# Reshaping a nanobody against a Schistocerca fatty acid-binding protein

The target is fatty acid-binding protein 2-like from Schistocerca.

Target sequence: MVKQFSGKKYELDVASQENMDAFLEAAGIAEADRRKEILGHNMTIGVTVNGDEYTFSLEAAGRKFDTKCKLDEEFDETLWDTTTRSKYSVKGGDTVVHWSRYPDGKVITSETKYSADKALQTITLGDVVAKKTFKAK

Starting nanobody, numbered sequentially: QVQLVESGGGLVQPGGSLRLSCAASGFTFSDYGMIWVRQAPGKGPEWIAYISNKGVIRRDDSTKGRFTISRDNAKNTLYLQMTSLKPEDTALYYCARFVRVPFGGPYRGPGTQVTVSS

Computed backbone of the complex, before any changes:
Amino acid sequence: MVKQFSGKKYELDVASQENMDAFLEAAGIAEADRRKEILGHNMTIGVTVNGDEYTFSLEAAGRKFDTKCKLDEEFDETLWDTTTRSKYSVKGGDTVVHWSRYPDGKVITSETKYSADKALQTITLGDVVAKKTFKAK
Amino acid sequence: QVQLVESGGGLVQPGGSLRLSCAASGFTFSDYGMIWVRQAPGKGPEWIAYISNKGVIRRDDSTKGRFTISRDNAKNTLYLQMTSLKPEDTALYYCARFVRVPFGGPYRGPGTQVTVSS
Repeated sequence: MVKQFSGKKYELDVASQENMDAFLEAAGIAEADRRKEILGHNMTIGVTVNGDEYTFSLEAAGRKFDTKCKLDEEFDETLWDTTTRSKYSVKGGDTVVHWSRYPDGKVITSETKYSADKALQTITLGDVVAKKTFKAK
Repeated sequence: QVQLVESGGGLVQPGGSLRLSCAASGFTFSDYGMIWVRQAPGKGPEWIAYISNKGVIRRDDSTKGRFTISRDNAKNTLYLQMTSLKPEDTALYYCARFVRVPFGGPYRGPGTQVTVSS
């Protein structure tokens, strides 16, 4: 299940991104040059499981974030200067679901399906759906 | 070059009022939602209020009724009117362009210090 991938790191395949420009525009980044810059950033994700505590890691643009939480419980999650009301869940044994409500009341949901060699991510904001693949390091 | 510069902070007694301003330049201000955030020493950042590019407002419950966000798109300026200030409101206050991604470019200003003390 997700626990069997604990401690593994997965690096974004930048070329795999689908519809991410439309997602970034919907997310509030109106400048096309800025969206293009973001789409070129390297990104590494991972999950670490210790008992009932999950740590979701994100590294991008030289910055590293670790979010510690219990599954299926809402909490205030802070990334940079934005705080969301968030919840992490697991479905199908291998898929991490991340639900986050932003200060403007809009919700972003992601689903990340882990395997030994990759992680497949789908991100949804309203009716905008984007996808990207991370490869195991 | 995107710039946001806050002003209007200072030392104020409990129960007092302050009006913070955030001057924006280097981007089309009217295309962006804006947010006020505060950070007290030793604590994580805390959002206060959001205003969309069209004037739609959302506020955090902790300061609801005491803090009012507004904007003037013609002057490229964001405002935070603070009333009934309490010692727990002491923090660095900064404005930022609102985005819904962690690495979307947290264009924020350096902040203005608000200190509420007798």

Every structure and binding outcome here is a prediction, with no laboratory measurement behind it.

## Mutant 1

Four nanobody substitutions come together: phenylalanine 27 to methionine, tyrosine 32 to threonine, isoleucine 35 to asparagine and tyrosine 107 to phenylalanine. Tyr32 contacts target Ala30 and Glu31, Ile35 rests on target Pro103, and the others make little contact.

Against the template, the best design so far, this mutant is predicted to bind more weakly. It cannot be placed reliably on the target, so the cause is unclear.

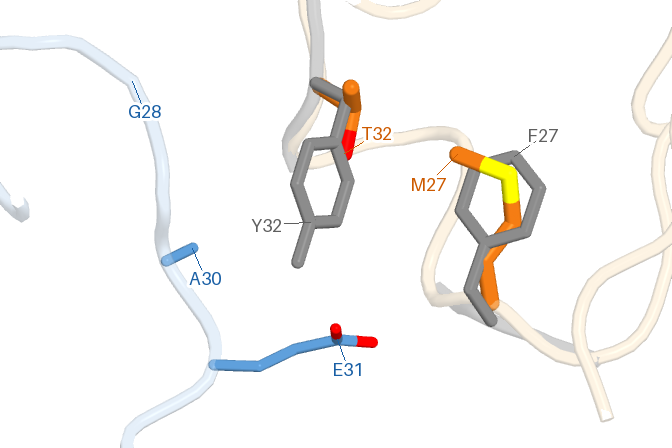
Tyrosine 32 to threonine and phenylalanine 27 to methionine, overlaid on the earlier pose, with old side chains gray, new ones orange and target Gly28, Ala30 and Glu31 blue. In every panel, a dashed line is a polar contact in that particular model; only those that persist from model to model count as bonds in the text.

## Mutant 2

Arginine 58 to tyrosine replaces a CDR2 residue lying against target Asp104 and Gly105.

The predicted outcome is a loss of affinity. No dependable pose emerges to explain it.

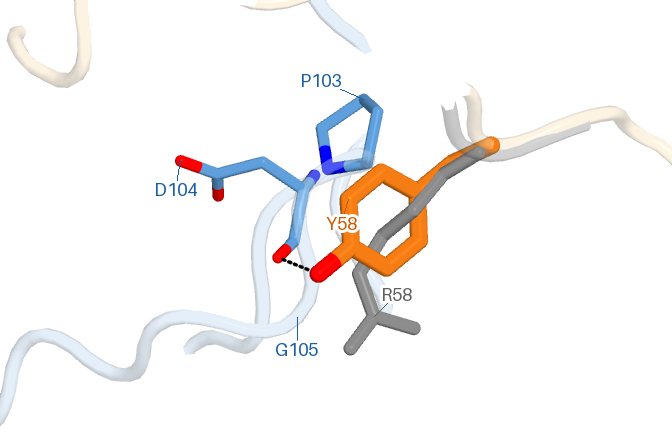
Arginine 58 to tyrosine, with target Pro103, Asp104 and Gly105.

## Mutant 3

This mutant combines tyrosine 32 to serine, arginine 58 to phenylalanine, arginine 100 to tyrosine and valine 101 to alanine. In CDR3, Arg100 hydrogen-bonds to the backbone of target Ala26 and Ala27 and forms a salt bridge with Asp104. Val101 touches target Ile29.

The prediction classes it as strongly affinity-reducing. Its placement is uncertain, and no single substitution can be blamed.

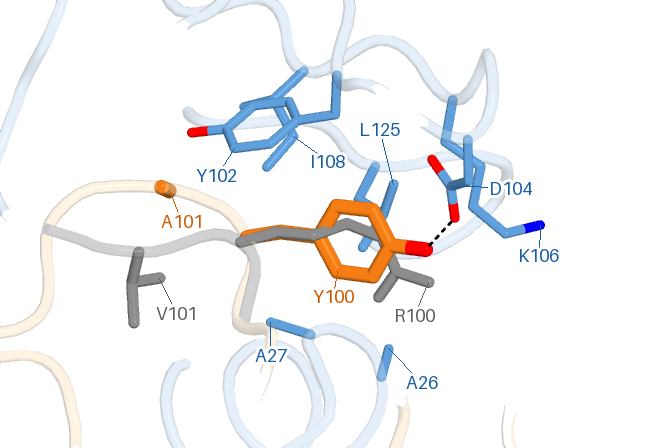
Arginine 100 to tyrosine and valine 101 to alanine, with target Ala27, Tyr102 and Asp104.

## Mutant 4

Tyrosine 32 to serine and arginine 100 to tyrosine now accompany phenylalanine 98 to histidine and valine 101 to glycine. Phe98 lies across target Tyr102, Pro103 and Asp104.

The resulting nanobody is expected to bind about as tightly as the template, which stays. The pose shifts, and Ser32 and His98 only graze the target. Tyr100 hydrogen-bonds to target Asp104 and Phe103 reaches target Met20 and Phe23, perhaps compensating.

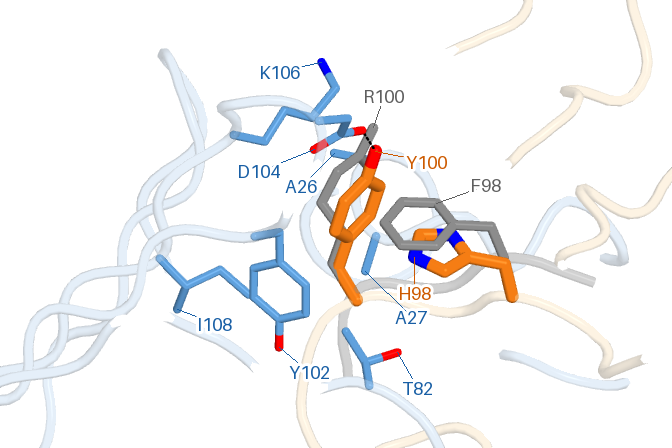
Arginine 100 to tyrosine and phenylalanine 98 to histidine, with target Thr82, Tyr102 and Asp104.

## Mutant 5

Proline 102 to histidine alters a CDR3 residue resting on target Leu79.

Compared with the template, modelled binding is weaker. His102 adds contacts with target Trp80 and Tyr102, including a hydrogen bond, so more contact is no guarantee of improvement. Proline's restraint of the loop may matter more.

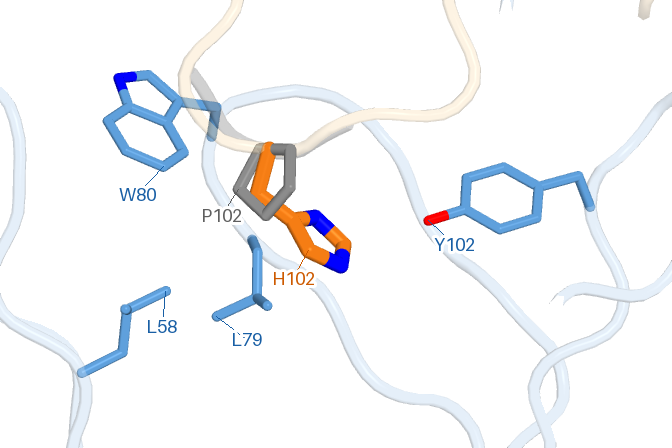
Proline 102 to histidine, with target Leu79, Trp80 and Tyr102.

## Mutant 6

Arginine 58 to tyrosine and arginine 100 to tyrosine join glycine 104 to alanine and glycine 105 to proline. Both glycines only skim the target near Arg34.

A gain of affinity is predicted, and this becomes the template. Tyr58 lies on target Pro103 and Asp104, and Tyr100 hydrogen-bonds to that aspartate. Ala104 meets target Ile38, while Pro105 touches target Trp80 and makes a backbone hydrogen bond to Arg34. Replacing flexible glycines may steady CDR3, though this mutant cannot apportion the credit.

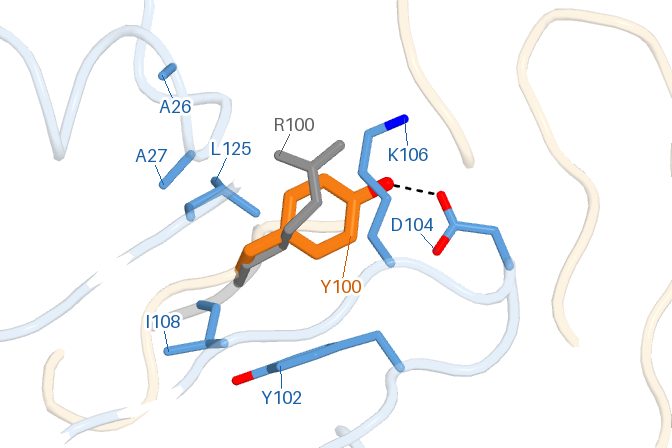
Arginine 100 to tyrosine, with target Ala27, Tyr102, Asp104 and Lys106.

## Mutant 7

Tyrosine 100 to glutamate replaces a ring nestled among target Ala27, Tyr102, Asp104 and Lys106.

The substitution is computed to be strongly affinity-reducing. There is no trustworthy pose, but lost packing and repulsion from target Asp104 are plausible causes.

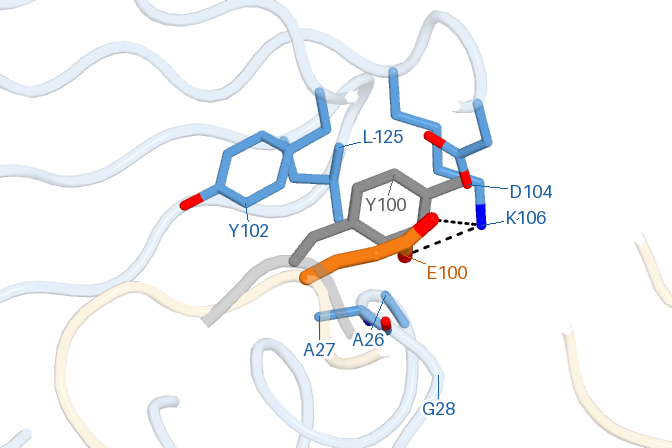
Tyrosine 100 to glutamate, with target Tyr102, Asp104 and Lys106.

## Mutant 8

Valine 99 to isoleucine enlarges a side chain that now only brushes the target, around Ile29.

This nanobody is predicted to be about as tight a binder as the template, so valine stays. Ile99 settles against target Ile29 while Val101 loses that contact, suggesting an even trade.

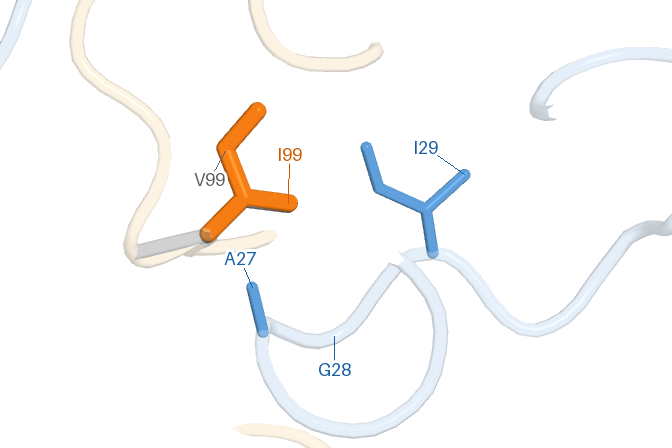
Valine 99 to isoleucine, with target Ala27, Gly28 and Ile29.

## Mutant 9

Proline 102 to isoleucine changes a residue whose backbone now hydrogen-bonds to target Trp80.

Set beside the template, the mutant is expected to bind more weakly. Ile102 keeps the bond and adds packing against target Leu79. As with histidine, the cost may lie in losing proline's backbone constraint.

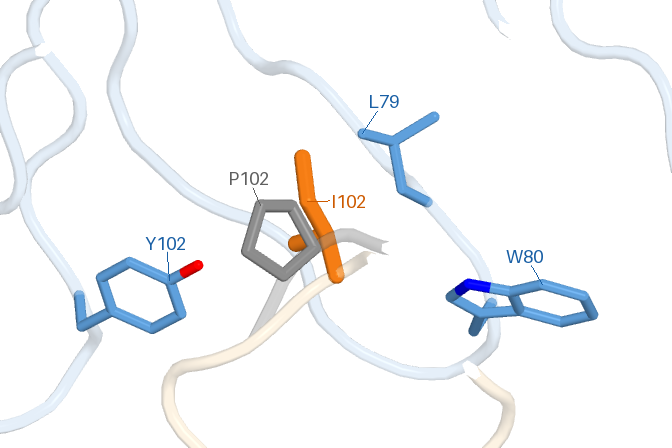
Proline 102 to isoleucine, with target Leu79, Trp80 and Tyr102.

## Mutant 10

Alanine 104 to glycine removes the methyl group touching target Ile38.

The prediction is a large loss of affinity. Both this position and neighboring Phe103 lose their packing against target Ile38. This single reversion isolates the value of Ala104, which probably fills space and steadies the loop.

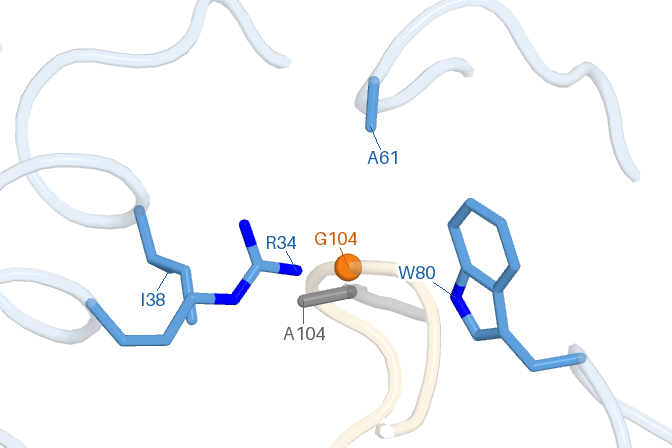
Alanine 104 to glycine, with target Arg34, Ile38 and Trp80.

## Mutant 11

Proline 106 to glutamate replaces a CDR3 ring lying against target Trp80 and Asp81.

The mutant is predicted to be strongly affinity-enhancing and becomes the template. Glu106 only grazes target Arg34 and Asp81, while Tyr32 gains packing against target Ile29, Ala30 and Glu31. Local contacts do not explain so large a gain; a relaxed loop or attraction to target Arg34 might contribute.

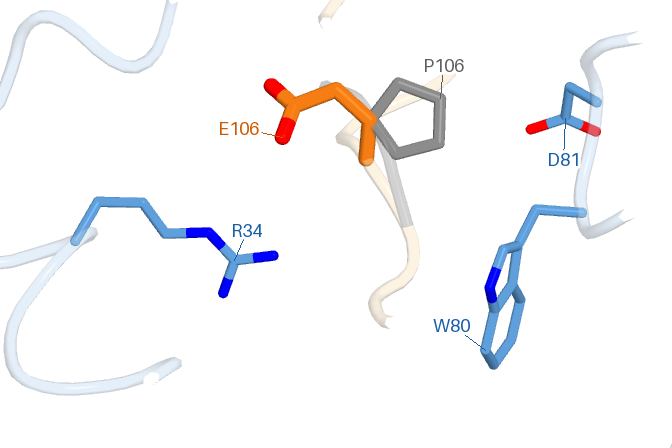
Proline 106 to glutamate, with target Arg34, Trp80 and Asp81.

## Mutant 12

Tyrosine 50 to valine shrinks a CDR2 side chain that touches target Asp104.

The result is a tighter binder in the model, and the new template. Val50 sits against target Pro103, and Phe98 regains contact with target Asp104. A compact nonpolar residue may let this target loop fit more closely.

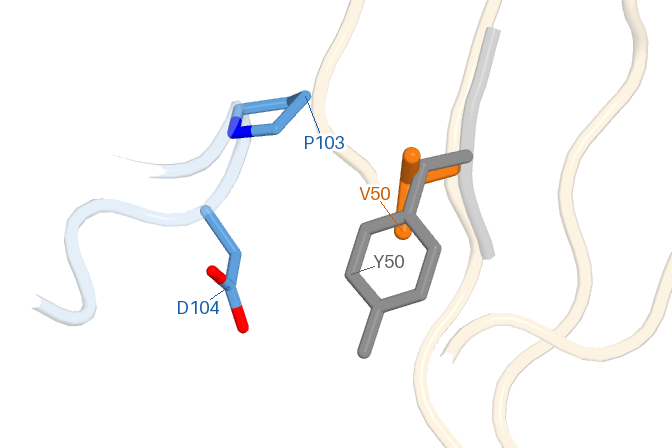
Tyrosine 50 to valine, with target Pro103 and Asp104.

## Mutant 13

Proline 105 to methionine changes a residue that contacts target Ala61 and Trp80 and hydrogen-bonds through its backbone to Arg34.

Relative to the template, predicted binding is weaker. Met105 loses target Ala61 but keeps the other contacts. A flexible chain probably holds this turn less well than a ring.

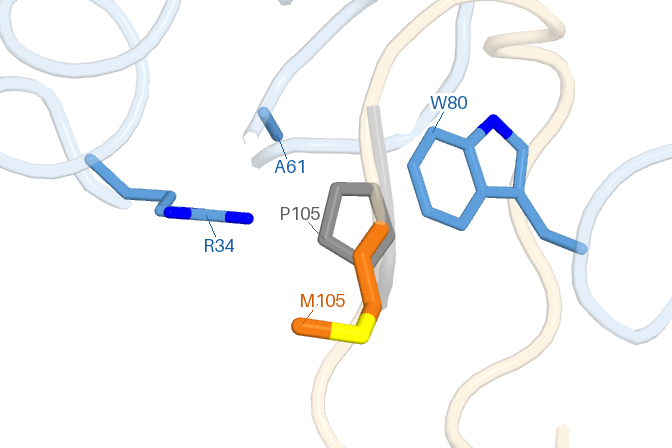
Proline 105 to methionine, with target Arg34, Ala61 and Trp80.

## Mutant 14

Serine 52 to asparagine alters a CDR2 residue with no persistent target contact.

Essentially no change in affinity is predicted, and serine stays. Asn52 also makes no lasting contact, which likely explains the indifference.

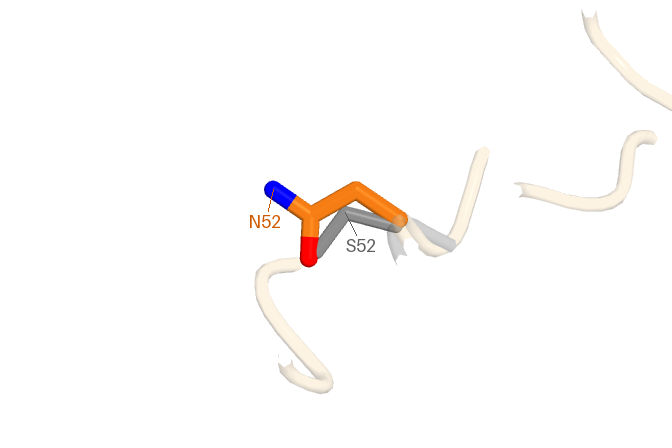
Serine 52 to asparagine, with no target residue close enough to draw.

## Mutant 15

Tyrosine 100 to phenylalanine removes the hydroxyl that hydrogen-bonds to target Asp104.

The computed classification is affinity-reducing. Phe100 preserves the packing and the backbone bond to target Ala27, and even reaches Ile108. The missing side-chain hydrogen bond is the likely cost.

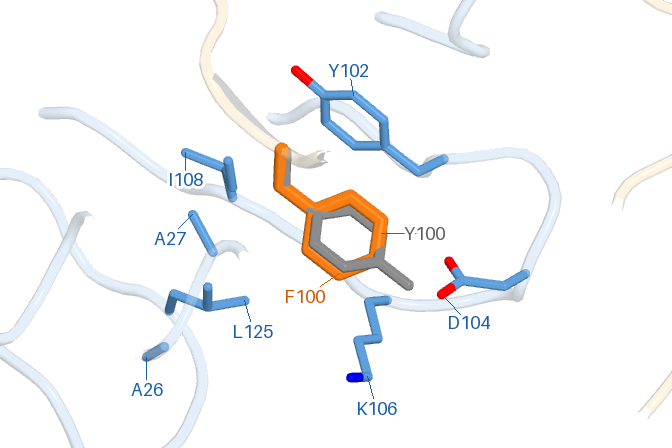
Tyrosine 100 to phenylalanine, with target Ala27, Asp104 and Ile108.

## Mutant 16

This mutant combines tyrosine 32 to serine, phenylalanine 98 to histidine, tyrosine 100 to arginine and alanine 104 to proline. Tyr32 hydrogen-bonds to target Ala30 and Glu31, Phe98 and Tyr100 meet target Tyr102 and Asp104, and Ala104 touches target Ile38.

The resulting nanobody is predicted to be a far looser binder. His98 and Arg100 both engage target Asp104, but Ser32 loses contact and Pro104 trades target Ile38 for Ala61 and Trp80. Lost CDR1 contacts and a reshaped CDR3 may both contribute.

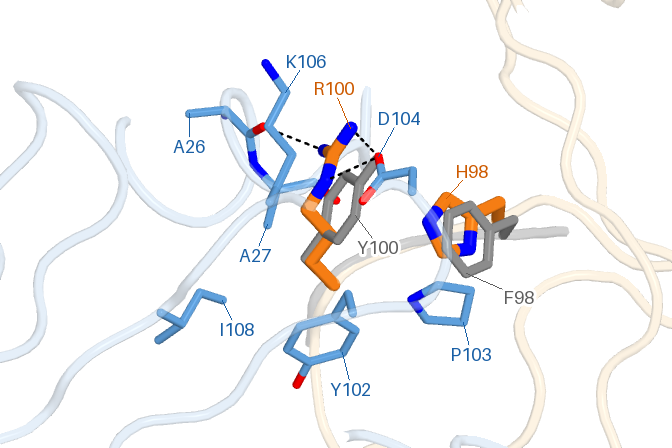
Tyrosine 100 to arginine and phenylalanine 98 to histidine, with target Tyr102, Pro103 and Asp104.

## Mutant 17

The substitutions are tyrosine 58 to glutamate, valine 101 to methionine, phenylalanine 103 to tryptophan and glutamate 106 to isoleucine. Tyr58 touches target Asp104, Val101 meets target Leu24 and Ile29, and Glu106 makes little contact. Phe103 sits among target Met20, Phe23, Leu24, Ile38 and Met43.

Against the template, expected binding is far weaker. Without a reliable pose, crowding by tryptophan and repulsion between Glu58 and target Asp104 remain guesses.

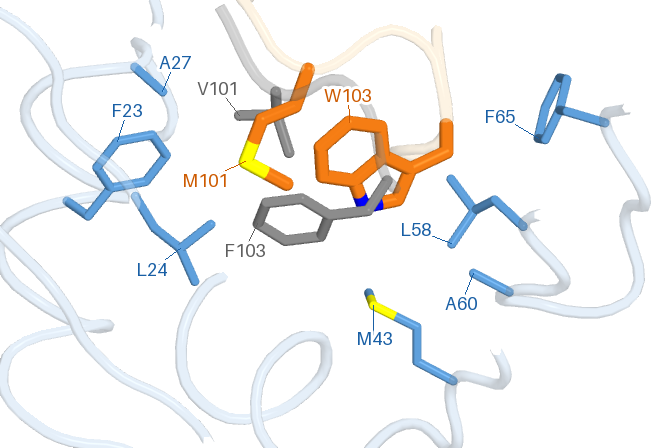
Phenylalanine 103 to tryptophan and valine 101 to methionine, with target Phe23, Leu24 and Met43.

## Mutant 18

Tyrosine 100 to arginine, alone this time, replaces the ring bonded to target Asp104.

Predicted affinity is about unchanged, and tyrosine stays. Arg100 forms a salt bridge with target Asp104 and hydrogen-bonds to the backbone of Ala26 and Ala27. Either residue apparently supplies both packing and a donor for the aspartate, suggesting that the loss in mutant 16 involves its other substitutions.

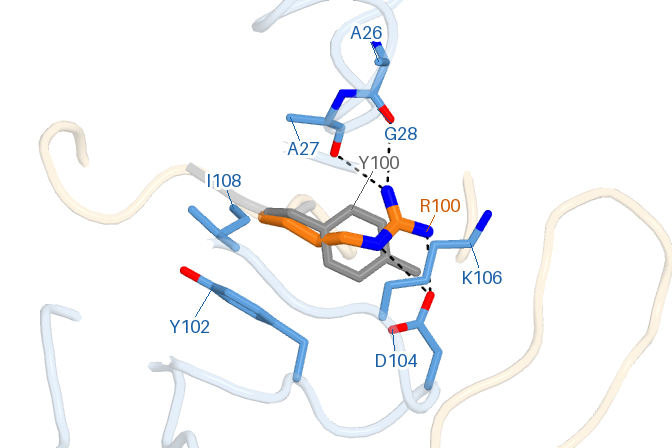
Tyrosine 100 to arginine, with target Ala26, Ala27 and Asp104.

## What the target wants

The best design is mutant 12, predicted to bind far more tightly than the starting nanobody. It carries Val50, Tyr58, Tyr100, Ala104, Pro105 and Glu106.

Final sequence: QVQLVESGGGLVQPGGSLRLSCAASGFTFSDYGMIWVRQAPGKGPEWIAVISNKGVIYRDDSTKGRFTISRDNAKNTLYLQMTSLKPEDTALYYCARFVYVPFAPEYRGPGTQVTVSS

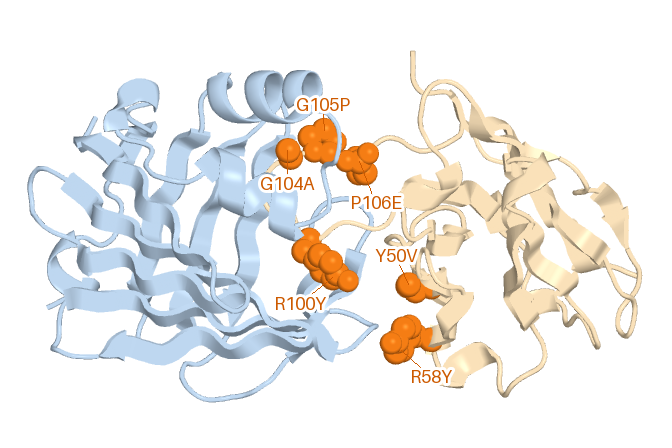
The final complex, with the target pale blue, the nanobody pale orange and side chains that differ from the start as orange spheres.

The predictions favor an interface carried by CDR3. Position 100 does best with a large hydrogen-bond donor, tyrosine or arginine, facing target Asp104. Phe103 occupies a hydrophobic pocket, though it is never changed alone. Around it, the predictions favor compact, restraining residues, Pro102, Ala104 and Pro105, followed by glutamate rather than proline at 106.

Outside CDR3, valine is preferred to tyrosine at 50, beside target Pro103. Tyr32 holds target Ala30 and Glu31, and Tyr58 rests on target Asp104, but the tyrosine at 58 lowers predicted affinity when introduced alone.

The predictions argue against glutamate or phenylalanine at 100, glycine at 104, and trading the prolines at 102 and 105 for larger, more flexible residues, even when these add contacts.